# Mutating an antibody Fv against a bacterial phosphatase

The target was a Pseudomonadota protein annotated as a DSP-PTPase phosphatase fused to an NAD+ kinase domain. The sequence used may represent just one domain.

Target: MSTSLSTYLCTAFLGLSTALCTSLSTHAYAQNTQNAQNIDAPNVVPITAQLTTSGQPTAKALESLSAQGYEAVIYLAPPHVSDAVREENIIVGRQNMLFVNIPIVFNKPAVSDYETFAAILQGLGNKKVLVHCQVNMRASTMVFLYRVVVGKEDPSIAYESVSKVWTPSGPWKQLMLDVLQKHKISFEPY

Starting Fv: VH: QVQLVQSGAEVKKPGASVKVSCKASGYTFTDYAIHWVRQAPGQGLEWMGYINPDNGETSYHQNFKDRVTMTRDTSISTAYMELSRLRSDDTAVYYCARSDLITSIPDPFDIWGQGTTVTVSS VL: DIVMSQSPSSLSASVGDRVTITCKSSQSLLIEKLGLTRLAWYQQKPGKSPKLLIYWAKRLHSGVPDRFSGSGSGTDFTLTISSLQPEDFATYYCQQTLVGVTFGQGTKLEIK

Here is the predicted structure of the unmutated complex.
Amino acid sequence: MSTSLSTYLCTAFLGLSTALCTSLSTHAYAQNTQNAQNIDAPNVVPITAQLTTSGQPTAKALESLSAQGYEAVIYLAPPHVSDAVREENIIVGRQNMLFVNIPIVFNKPAVSDYETFAAILQGLGNKKVLVHCQVNMRASTMVFLYRVVVGKEDPSIAYESVSKVWTPSGPWKQLMLDVLQKHKISFEPY
Amino acid sequence: QVQLVQSGAEVKKPGASVKVSCKASGYTFTDYAIHWVRQAPGQGLEWMGYINPDNGETSYHQNFKDRVTMTRDTSISTAYMELSRLRSDDTAVYYCARSDLITSIPDPFDIWGQGTTVTVSS
Amino acid sequence: DIVMSQSPSSLSASVGDRVTITCKSSQSLLIEKLGLTRLAWYQQKPGKSPKLLIYWAKRLHSGVPDRFSGSGSGTDFTLTISSLQPEDFATYYCQQTLVGVTFGQGTKLEIK
Repeated sequence: MSTSLSTYLCTAFLGLSTALCTSLSTHAYAQNTQNAQNIDAPNVVPITAQLTTSGQPTAKALESLSAQGYEAVIYLAPPHVSDAVREENIIVGRQNMLFVNIPIVFNKPAVSDYETFAAILQGLGNKKVLVHCQVNMRASTMVFLYRVVVGKEDPSIAYESVSKVWTPSGPWKQLMLDVLQKHKISFEPY
Repeated sequence: QVQLVQSGAEVKKPGASVKVSCKASGYTFTDYAIHWVRQAPGQGLEWMGYINPDNGETSYHQNFKDRVTMTRDTSISTAYMELSRLRSDDTAVYYCARSDLITSIPDPFDIWGQGTTVTVSS
Repeated sequence: DIVMSQSPSSLSASVGDRVTITCKSSQSLLIEKLGLTRLAWYQQKPGKSPKLLIYWAKRLHSGVPDRFSGSGSGTDFTLTISSLQPEDFATYYCQQTLVGVTFGQGTKLEIK
């Protein structure tokens, strides 16, 4: 980061010797991040150019996902919650996108919920994916676990996308500890 | 069809108790809080409290906490509100309503029962 | 209790009018970490139970006509009906759910 340059945002990458390559990568990432923040939903958190977490988008926001380049939606709340868009699967499917619902009751998350989520997200490869629930508590936590367990990212850095949304507690903190311990990853959620 | 169906109208004398039921259908009863709200004739809405049907925990508004008991029976997806030591100013329509539980703080009430008229007269 | 003050207590308007109802809370209703404003609007027609219109200050509940909108954050909130229809005759309530539950006193909307 140089922005020190930076200020000016010329460093997503080391070295300016390939300024064109680094500039293009940095600009594309920043633009994709800003575009993801245009989703009308609670707590939108861009993770990468291909991965965004959020709360429940409005029906209108869902209708525009394909135009923003999204290829899949993974929905992590039960479909009968009060803010659900009842036809979300139809709205998403009509745009030739994949829709998956893993209905996680908020107070009863299980390690198997994470395992199902991780397998699905990994199988989507490089597709642009929105992972959402009601307010991003479930989604931010599941994506953190995926990034650390599957993506091998530094937990202390990856956790920032959770802490923007909430401090996991109760069964969600326990879920995080159980998954991290199962994969022998040392990290204490805060 | 998600709905809350309440028990029928009650006529009571001062000093008695009333127990109103609220039966949920079309959704998982234990995933939502059940609130009780009353409305005296010509008046606004007055929140009385709620119950978490999953664990039975309750929270009562200060004005009712000495006289109200909220319970549930998860086997029949039914919540109950009992108000004791009734006074004439307890005459009202009593509603149940559900809300999501996101962070243990109640969300807005998306489904309401039809209301139960309780009349207290001497 | 968080006090919820609605204004006006009643009003009359004609079909087609733009109607604005305000609600003021005694403290901010924003949960900053979640980005949620714990404010809702309800419509109640005579003899009926309340019906949810707007949740989280601005989100339109499923099945509610888009002539209804909510705005505001913090402590000052507005419900707007962009073009009043005959079926909009009702009493409107705001509600906070941040600390316990408190309703505004209601605004009665009469059609001229």

The site consisted mostly of loops. Initially, the heavy chain met target His80, Ser82, Val105, Lys108 and Gln134, while the light chain covered a patch including target Asp40, Pro42, Asp83 and Val135. Numbering is sequential along each chain, rather than by an antibody scheme.

All structures and binding effects were computed, not measured. Each round mutated the baseline, meaning the best design so far.

## Round 1: heavy p.Tyr32Gln and p.Ile102Phe, light p.Leu36Glu

These mutations made the Fv far less likely to bind, by the model, and were discarded. Heavy Tyr32 in CDR-H1 had hydrogen-bonded to the target His80 backbone, heavy Ile102 in CDR-H3 had grazed target Phe106, and light Leu36 in CDR-L1 had rested against target Pro42 and Val135. No reliable complex emerged. Glutamate may have suited that nonpolar patch poorly, but its effect was not isolated.

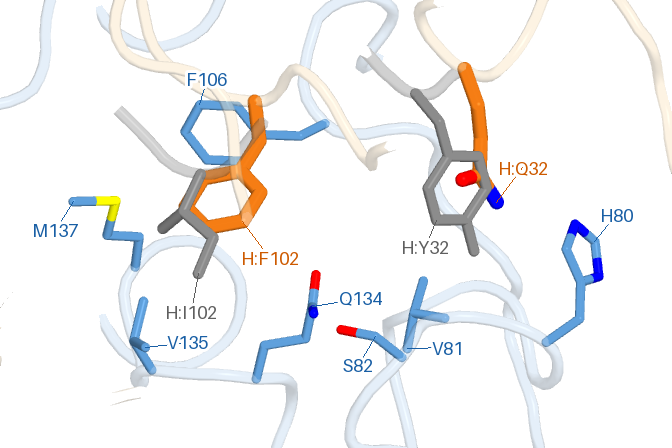
Heavy p.Ile102Phe and p.Tyr32Gln with target His80, Phe106 and Gln134, showing old side chains in gray, new ones in orange and the target in blue. Only one of the repeated predictions is pictured each time, with dashes for its possible hydrogen bonds; the discussion ignores those that don't recur across predictions.

## Round 2: heavy p.Ser99Asn, light p.Leu30Tyr

This pair, in CDR-H3 and CDR-L1, underperformed in silico and was dropped. Neither original residue had touched the target consistently, and the mutant's placement was uncertain, so contacts offered no explanation.

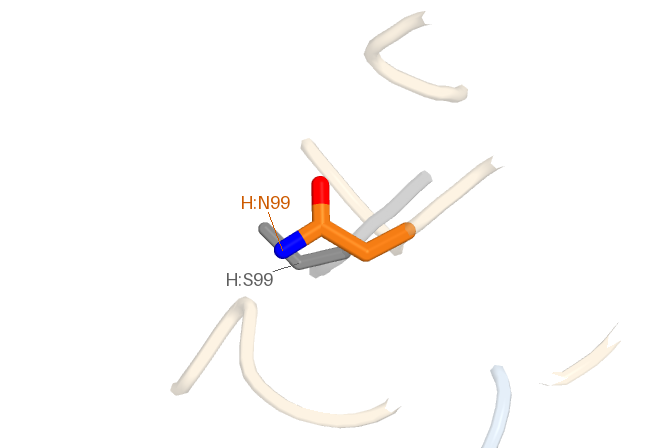
Heavy p.Ser99Asn, with no target residue close enough to draw.

## Round 3: heavy p.Pro108His

With histidine at this CDR-H3 position, the Fv was predicted to bind much more tightly and became the baseline. Proline had made no stable contact, whereas histidine hydrogen-bonded to target Ser82. Its imidazole ring can donate or accept a hydrogen bond, which probably suited the serine hydroxyl.

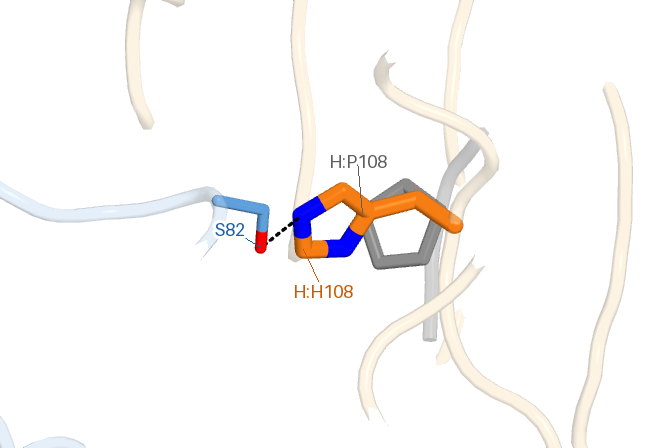
Heavy p.Pro108His with target Ser82.

## Round 4: heavy p.Ile102Val and p.Ile105Leu, light p.Arg38Ala

The trio outperformed the baseline in silico and was carried forward. In CDR-H3, heavy Val102 kept isoleucine's packing against target Phe106 but not Gln134. Heavy Leu105 reached target Val135, where isoleucine had lacked a lasting contact. Light position 38 in CDR-L1 had no steady partner before or after.

Elsewhere, heavy Asp100 gained packing against target Ser82, and light Trp56 lost it against target Pro42. The new leucine contact plausibly helped, although no single mutation could be credited.

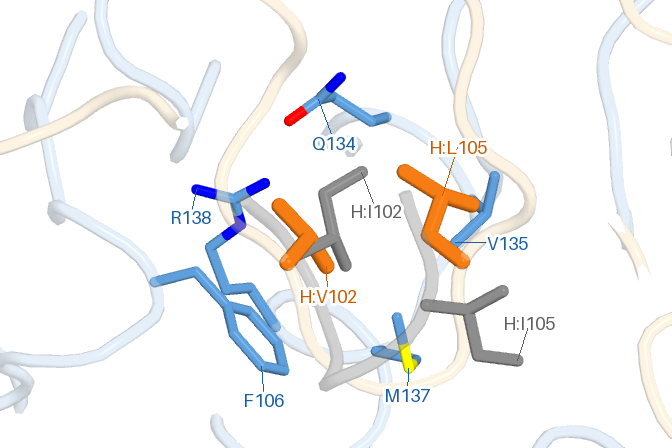
Heavy p.Ile102Val and p.Ile105Leu with target Phe106, Gln134 and Val135.

## Round 5: light p.Ile31Glu and p.Leu98Tyr

Together, these CDR-L1 and CDR-L3 mutations were predicted to be beneficial, and both joined the baseline. Neither position engaged the target steadily with either side chain. Heavy His108 added packing against target Ser82, suggesting an indirect effect.

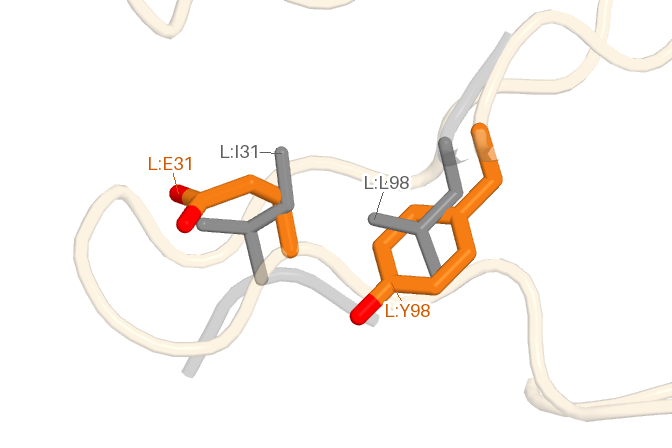
Light p.Ile31Glu and p.Leu98Tyr, with no target residue near enough to show.

## Round 6: heavy p.His108Ala

Alanine here was predicted to be strongly deleterious, so histidine stayed. The mutation removed both the hydrogen bond and the packing with target Ser82, and heavy Asp100 now lay near the like-charged target Asp83. This suggested that histidine's earlier benefit came from its own side chain rather than simply from removing proline.

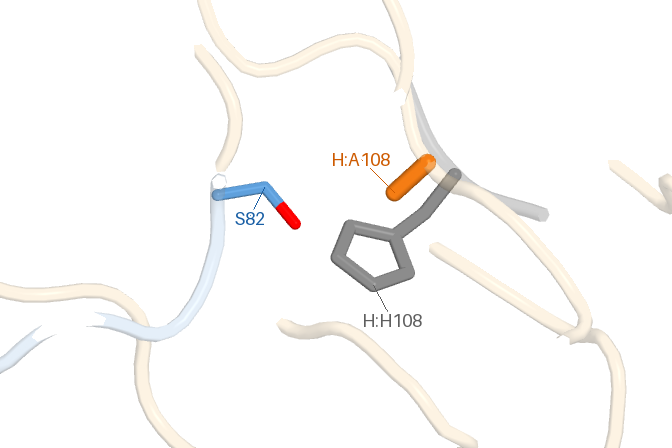
Heavy p.His108Ala with target Ser82.

## Round 7: heavy p.Tyr32Thr

This CDR-H1 mutation was predicted to be neutral and was not adopted. Tyrosine had hydrogen-bonded to the backbone of target His80 and Val81 and leaned on Val81; the shorter threonine held no stable contact. Heavy Asp31 also lost its salt bridge to target Lys108. These interactions were apparently dispensable here.

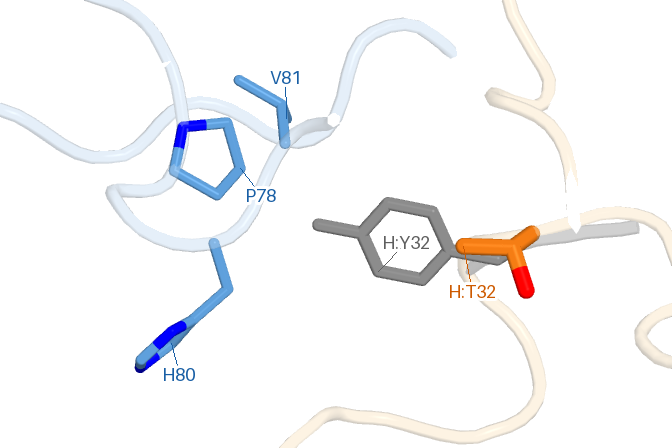
Heavy p.Tyr32Thr with target Pro78, His80 and Val81.

## Round 8: heavy p.Leu101Arg, p.Val102Glu and p.Ser104Gly

This CDR-H3 variant underperformed severely in silico and was rejected. Heavy Leu101 had hydrogen-bonded through its backbone to target Asn107, and heavy Val102 had touched target Phe106, while heavy Ser104 had no regular partner. The mutant could not be placed reliably. New charges or glycine's flexibility may have disturbed the loop.

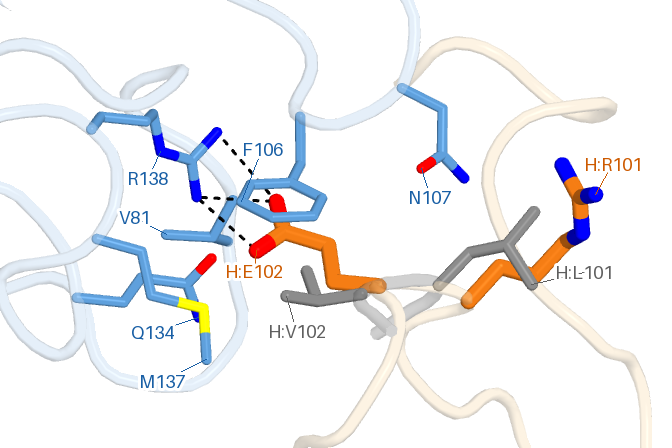
Heavy p.Val102Glu and p.Leu101Arg with target Phe106, Asn107 and Gln134.

## Round 9: heavy p.Asp100Asn

This CDR-H3 mutant was predicted to bind much more weakly, so aspartate remained. Heavy Asp100 had hydrogen-bonded to target Gln134 and to both the backbone and side chain of target Ser82. Asparagine gave no trustworthy complex. Although similar in size, it removes the charge and replaces an acceptor oxygen with a donor group, which probably disrupted that network.

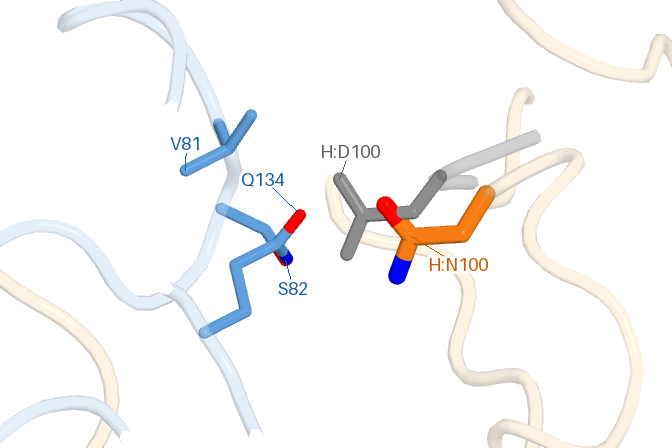
Heavy p.Asp100Asn with target Val81, Ser82 and Gln134.

## Round 10: heavy p.Val102Glu

On its own, this mutation made binding far less likely, by the model, and was discarded. Valine had sat against target Phe106, while glutamate left the binding geometry unresolved. A carboxylate was probably a poor neighbour for that aromatic ring, and could have sufficed to explain round 8.

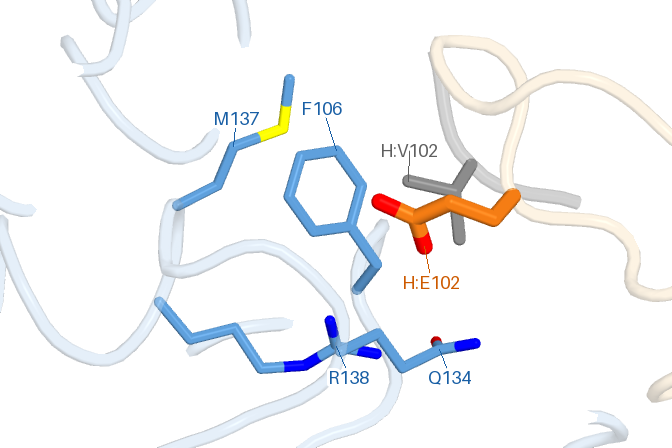
Heavy p.Val102Glu with target Phe106, Gln134, Met137 and Arg138.

## Round 11: heavy p.Tyr27His and p.Leu101Asn, light p.Leu36Arg

The combination was predicted to be highly deleterious and was dropped. Heavy Tyr27 in CDR-H1 had only brushed target His80, heavy Leu101 had made its backbone bond to target Asn107, and light Leu36 had packed against target Val135. Without a dependable mutant structure, placing a charge beside that valine was just one possible cause.

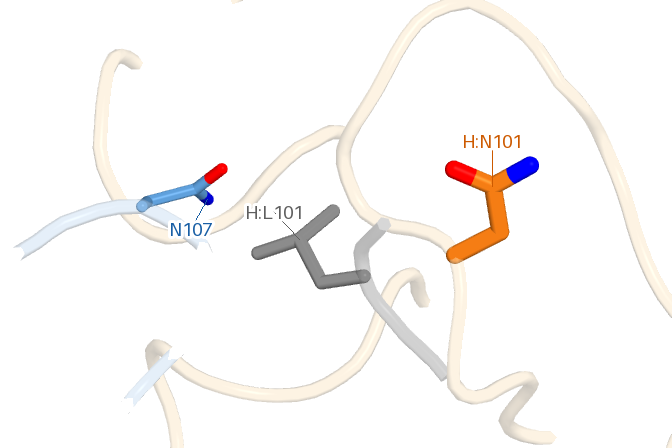
Heavy p.Leu101Asn with target Asn107.

## Round 12: heavy p.Asp110Tyr, light p.Arg59Thr

This pair performed about as well as the baseline in silico and was not kept. In CDR-H3, heavy Tyr110 rested on target Ser82 as aspartate had. In CDR-L2, light Thr59 gave up arginine's salt bridge to target Asp40, packing against Pro42 and hydrogen bond to the Gln56 backbone.

Heavy Tyr32 also lost its bonds to the target backbone, while heavy Asp100 gained packing against target Val81. Either the lost contacts mattered little or the changes offset each other.

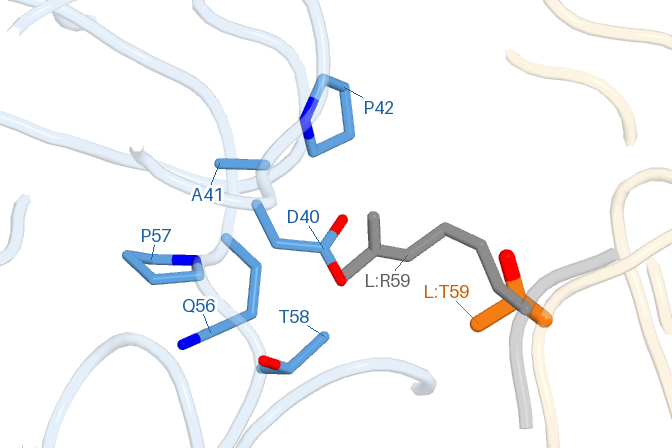
Light p.Arg59Thr with target Asp40, Pro42 and Gln56.

## Round 13: heavy p.Thr30Val, p.Asp54Phe and p.Asp100Asn

Much weaker binding was predicted for this variant, and the baseline stood. Heavy Thr30 in CDR-H1 had skimmed target Lys108, with which heavy Asp54 in CDR-H2 had formed a salt bridge. No convincing complex emerged. Because heavy p.Asp100Asn had been damaging alone, the round revealed little about the other mutations.

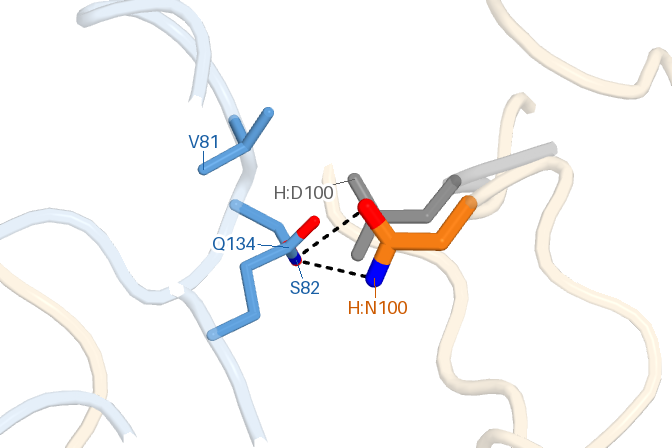
Heavy p.Asp100Asn with target Val81, Ser82 and Gln134.

## Round 14: heavy p.Val102Phe, light p.Lys33Phe and p.Ser62Trp

These aromatic replacements underperformed in silico and were set aside. Heavy Phe102 kept the contact with target Phe106 and added Gln134. In CDR-L1, light Lys33 had lain against target Trp166, whereas phenylalanine only grazed Val165. In CDR-L2, light Trp62 packed against target Arg86, where serine had scarcely reached Ala84. Losing the Trp166 contact may have outweighed the added packing.

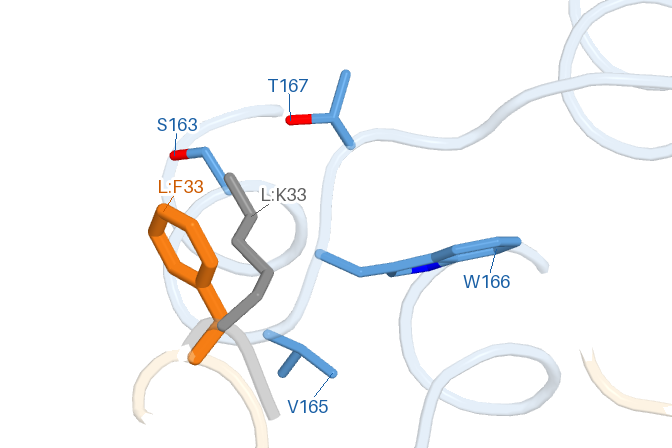
Light p.Lys33Phe with target Val165, Trp166 and Thr167.

## Round 15: heavy p.Asn55Asp, light p.Leu30Tyr and p.Leu36Asn

By the model, this variant was far less likely to bind, and it was rejected. Heavy Asn55 in CDR-H2 and light Leu30 had lacked persistent contacts, and the mutant's placement was uncertain. Replacing light Leu36 with a polar residue may again have cost the hydrophobic contact with target Val135.

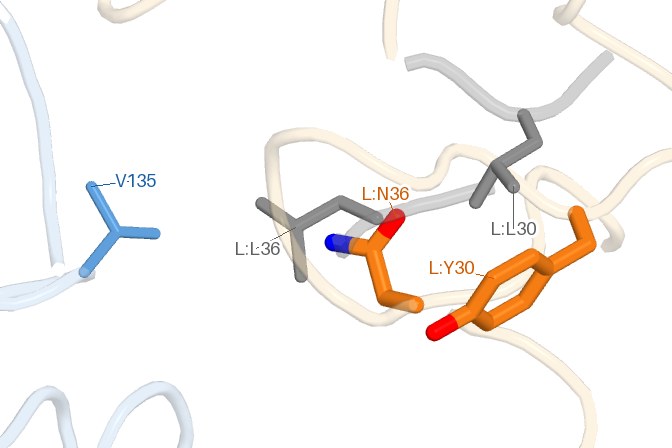
Light p.Leu36Asn and p.Leu30Tyr with target Val135.

## Round 16: heavy p.Asp31Ile and p.Thr103Phe, light p.Arg59Ile

These hydrophobic replacements were predicted to be strongly deleterious and were not retained. Heavy Asp31 in CDR-H1 had met target Val105 and Lys108, heavy Thr103 in CDR-H3 had lightly touched target Phe106, Asn107 and Met137, and light Arg59 had paired with target Asp40. No reliable structure resulted. Both salt bridges had been lost separately without penalty, so their joint loss or the new side chains' shapes may have been responsible.

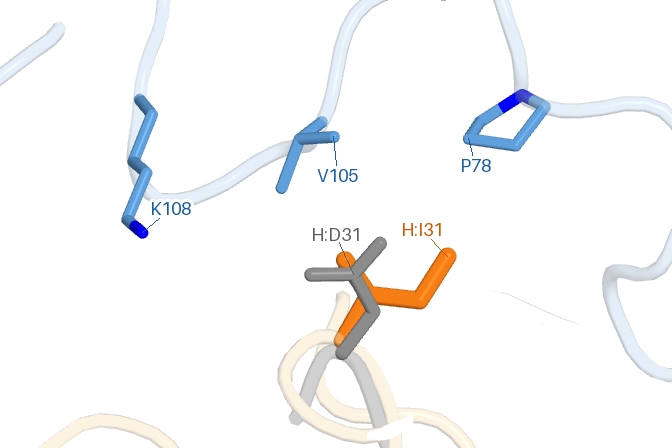
Heavy p.Asp31Ile with target Pro78, Val105 and Lys108.

## Round 17: heavy p.Tyr32Phe and p.Asp100Gln, light p.Tyr55Lys

This set greatly underperformed in silico, leaving the baseline unchanged. It removed the hydroxyl of heavy Tyr32, the carboxylate of heavy Asp100 and the ring of light Tyr55, a framework residue that had rested on target Asp83. The new contacts were uncertain, but rounds 7 and 9 made heavy position 100 a likelier cause than 32.

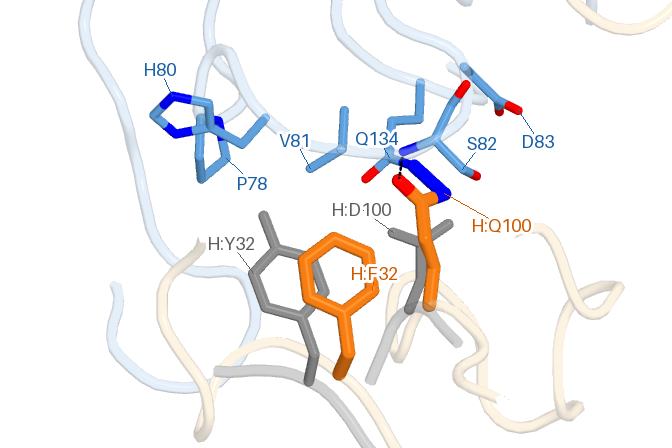
Heavy p.Asp100Gln and p.Tyr32Phe with target His80, Val81, Ser82 and Gln134.

## The resulting Fv

The best design was the baseline from round 5, predicted to bind much more tightly than the start. It carried heavy p.Ile102Val, p.Ile105Leu and p.Pro108His, with light p.Ile31Glu, p.Arg38Ala and p.Leu98Tyr.

Final Fv: VH: QVQLVQSGAEVKKPGASVKVSCKASGYTFTDYAIHWVRQAPGQGLEWMGYINPDNGETSYHQNFKDRVTMTRDTSISTAYMELSRLRSDDTAVYYCARSDLVTSLPDHFDIWGQGTTVTVSS VL: DIVMSQSPSSLSASVGDRVTITCKSSQSLLEEKLGLTALAWYQQKPGKSPKLLIYWAKRLHSGVPDRFSGSGSGTDFTLTISSLQPEDFATYYCQQTYVGVTFGQGTKLEIK

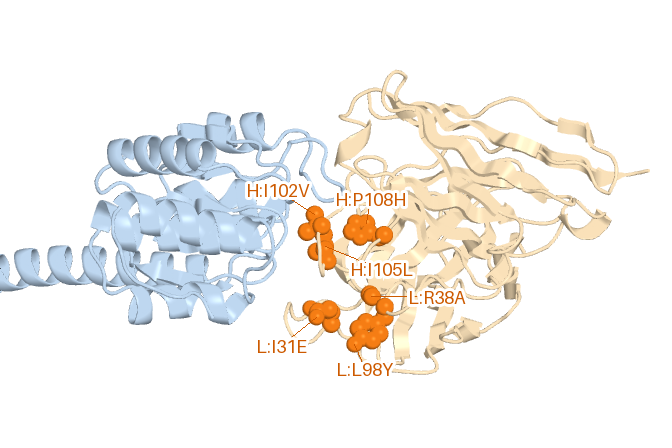
The whole final complex, with the target in pale blue, the Fv in pale orange and mutated side chains as orange spheres.

## What the target wanted from a binder

The predictions most clearly favored hydrogen-bonding partners for target Ser82: aspartate at heavy 100, which also reached target Gln134, and histidine at heavy 108. Single mutations supported both.

They also favored aliphatic side chains on nonpolar surfaces, with heavy Val102 against target Phe106, and heavy Leu105 and light Leu36 against target Val135. Evidence for the leucines came only from combined mutations. Heavy Tyr32 appeared replaceable despite its contacts, as did heavy Asp110 and light Arg59 when changed together.

The predictions argued against an amide at heavy 100, glutamate at heavy 102, alanine or proline at heavy 108 and, less certainly, polar or charged residues at light 36.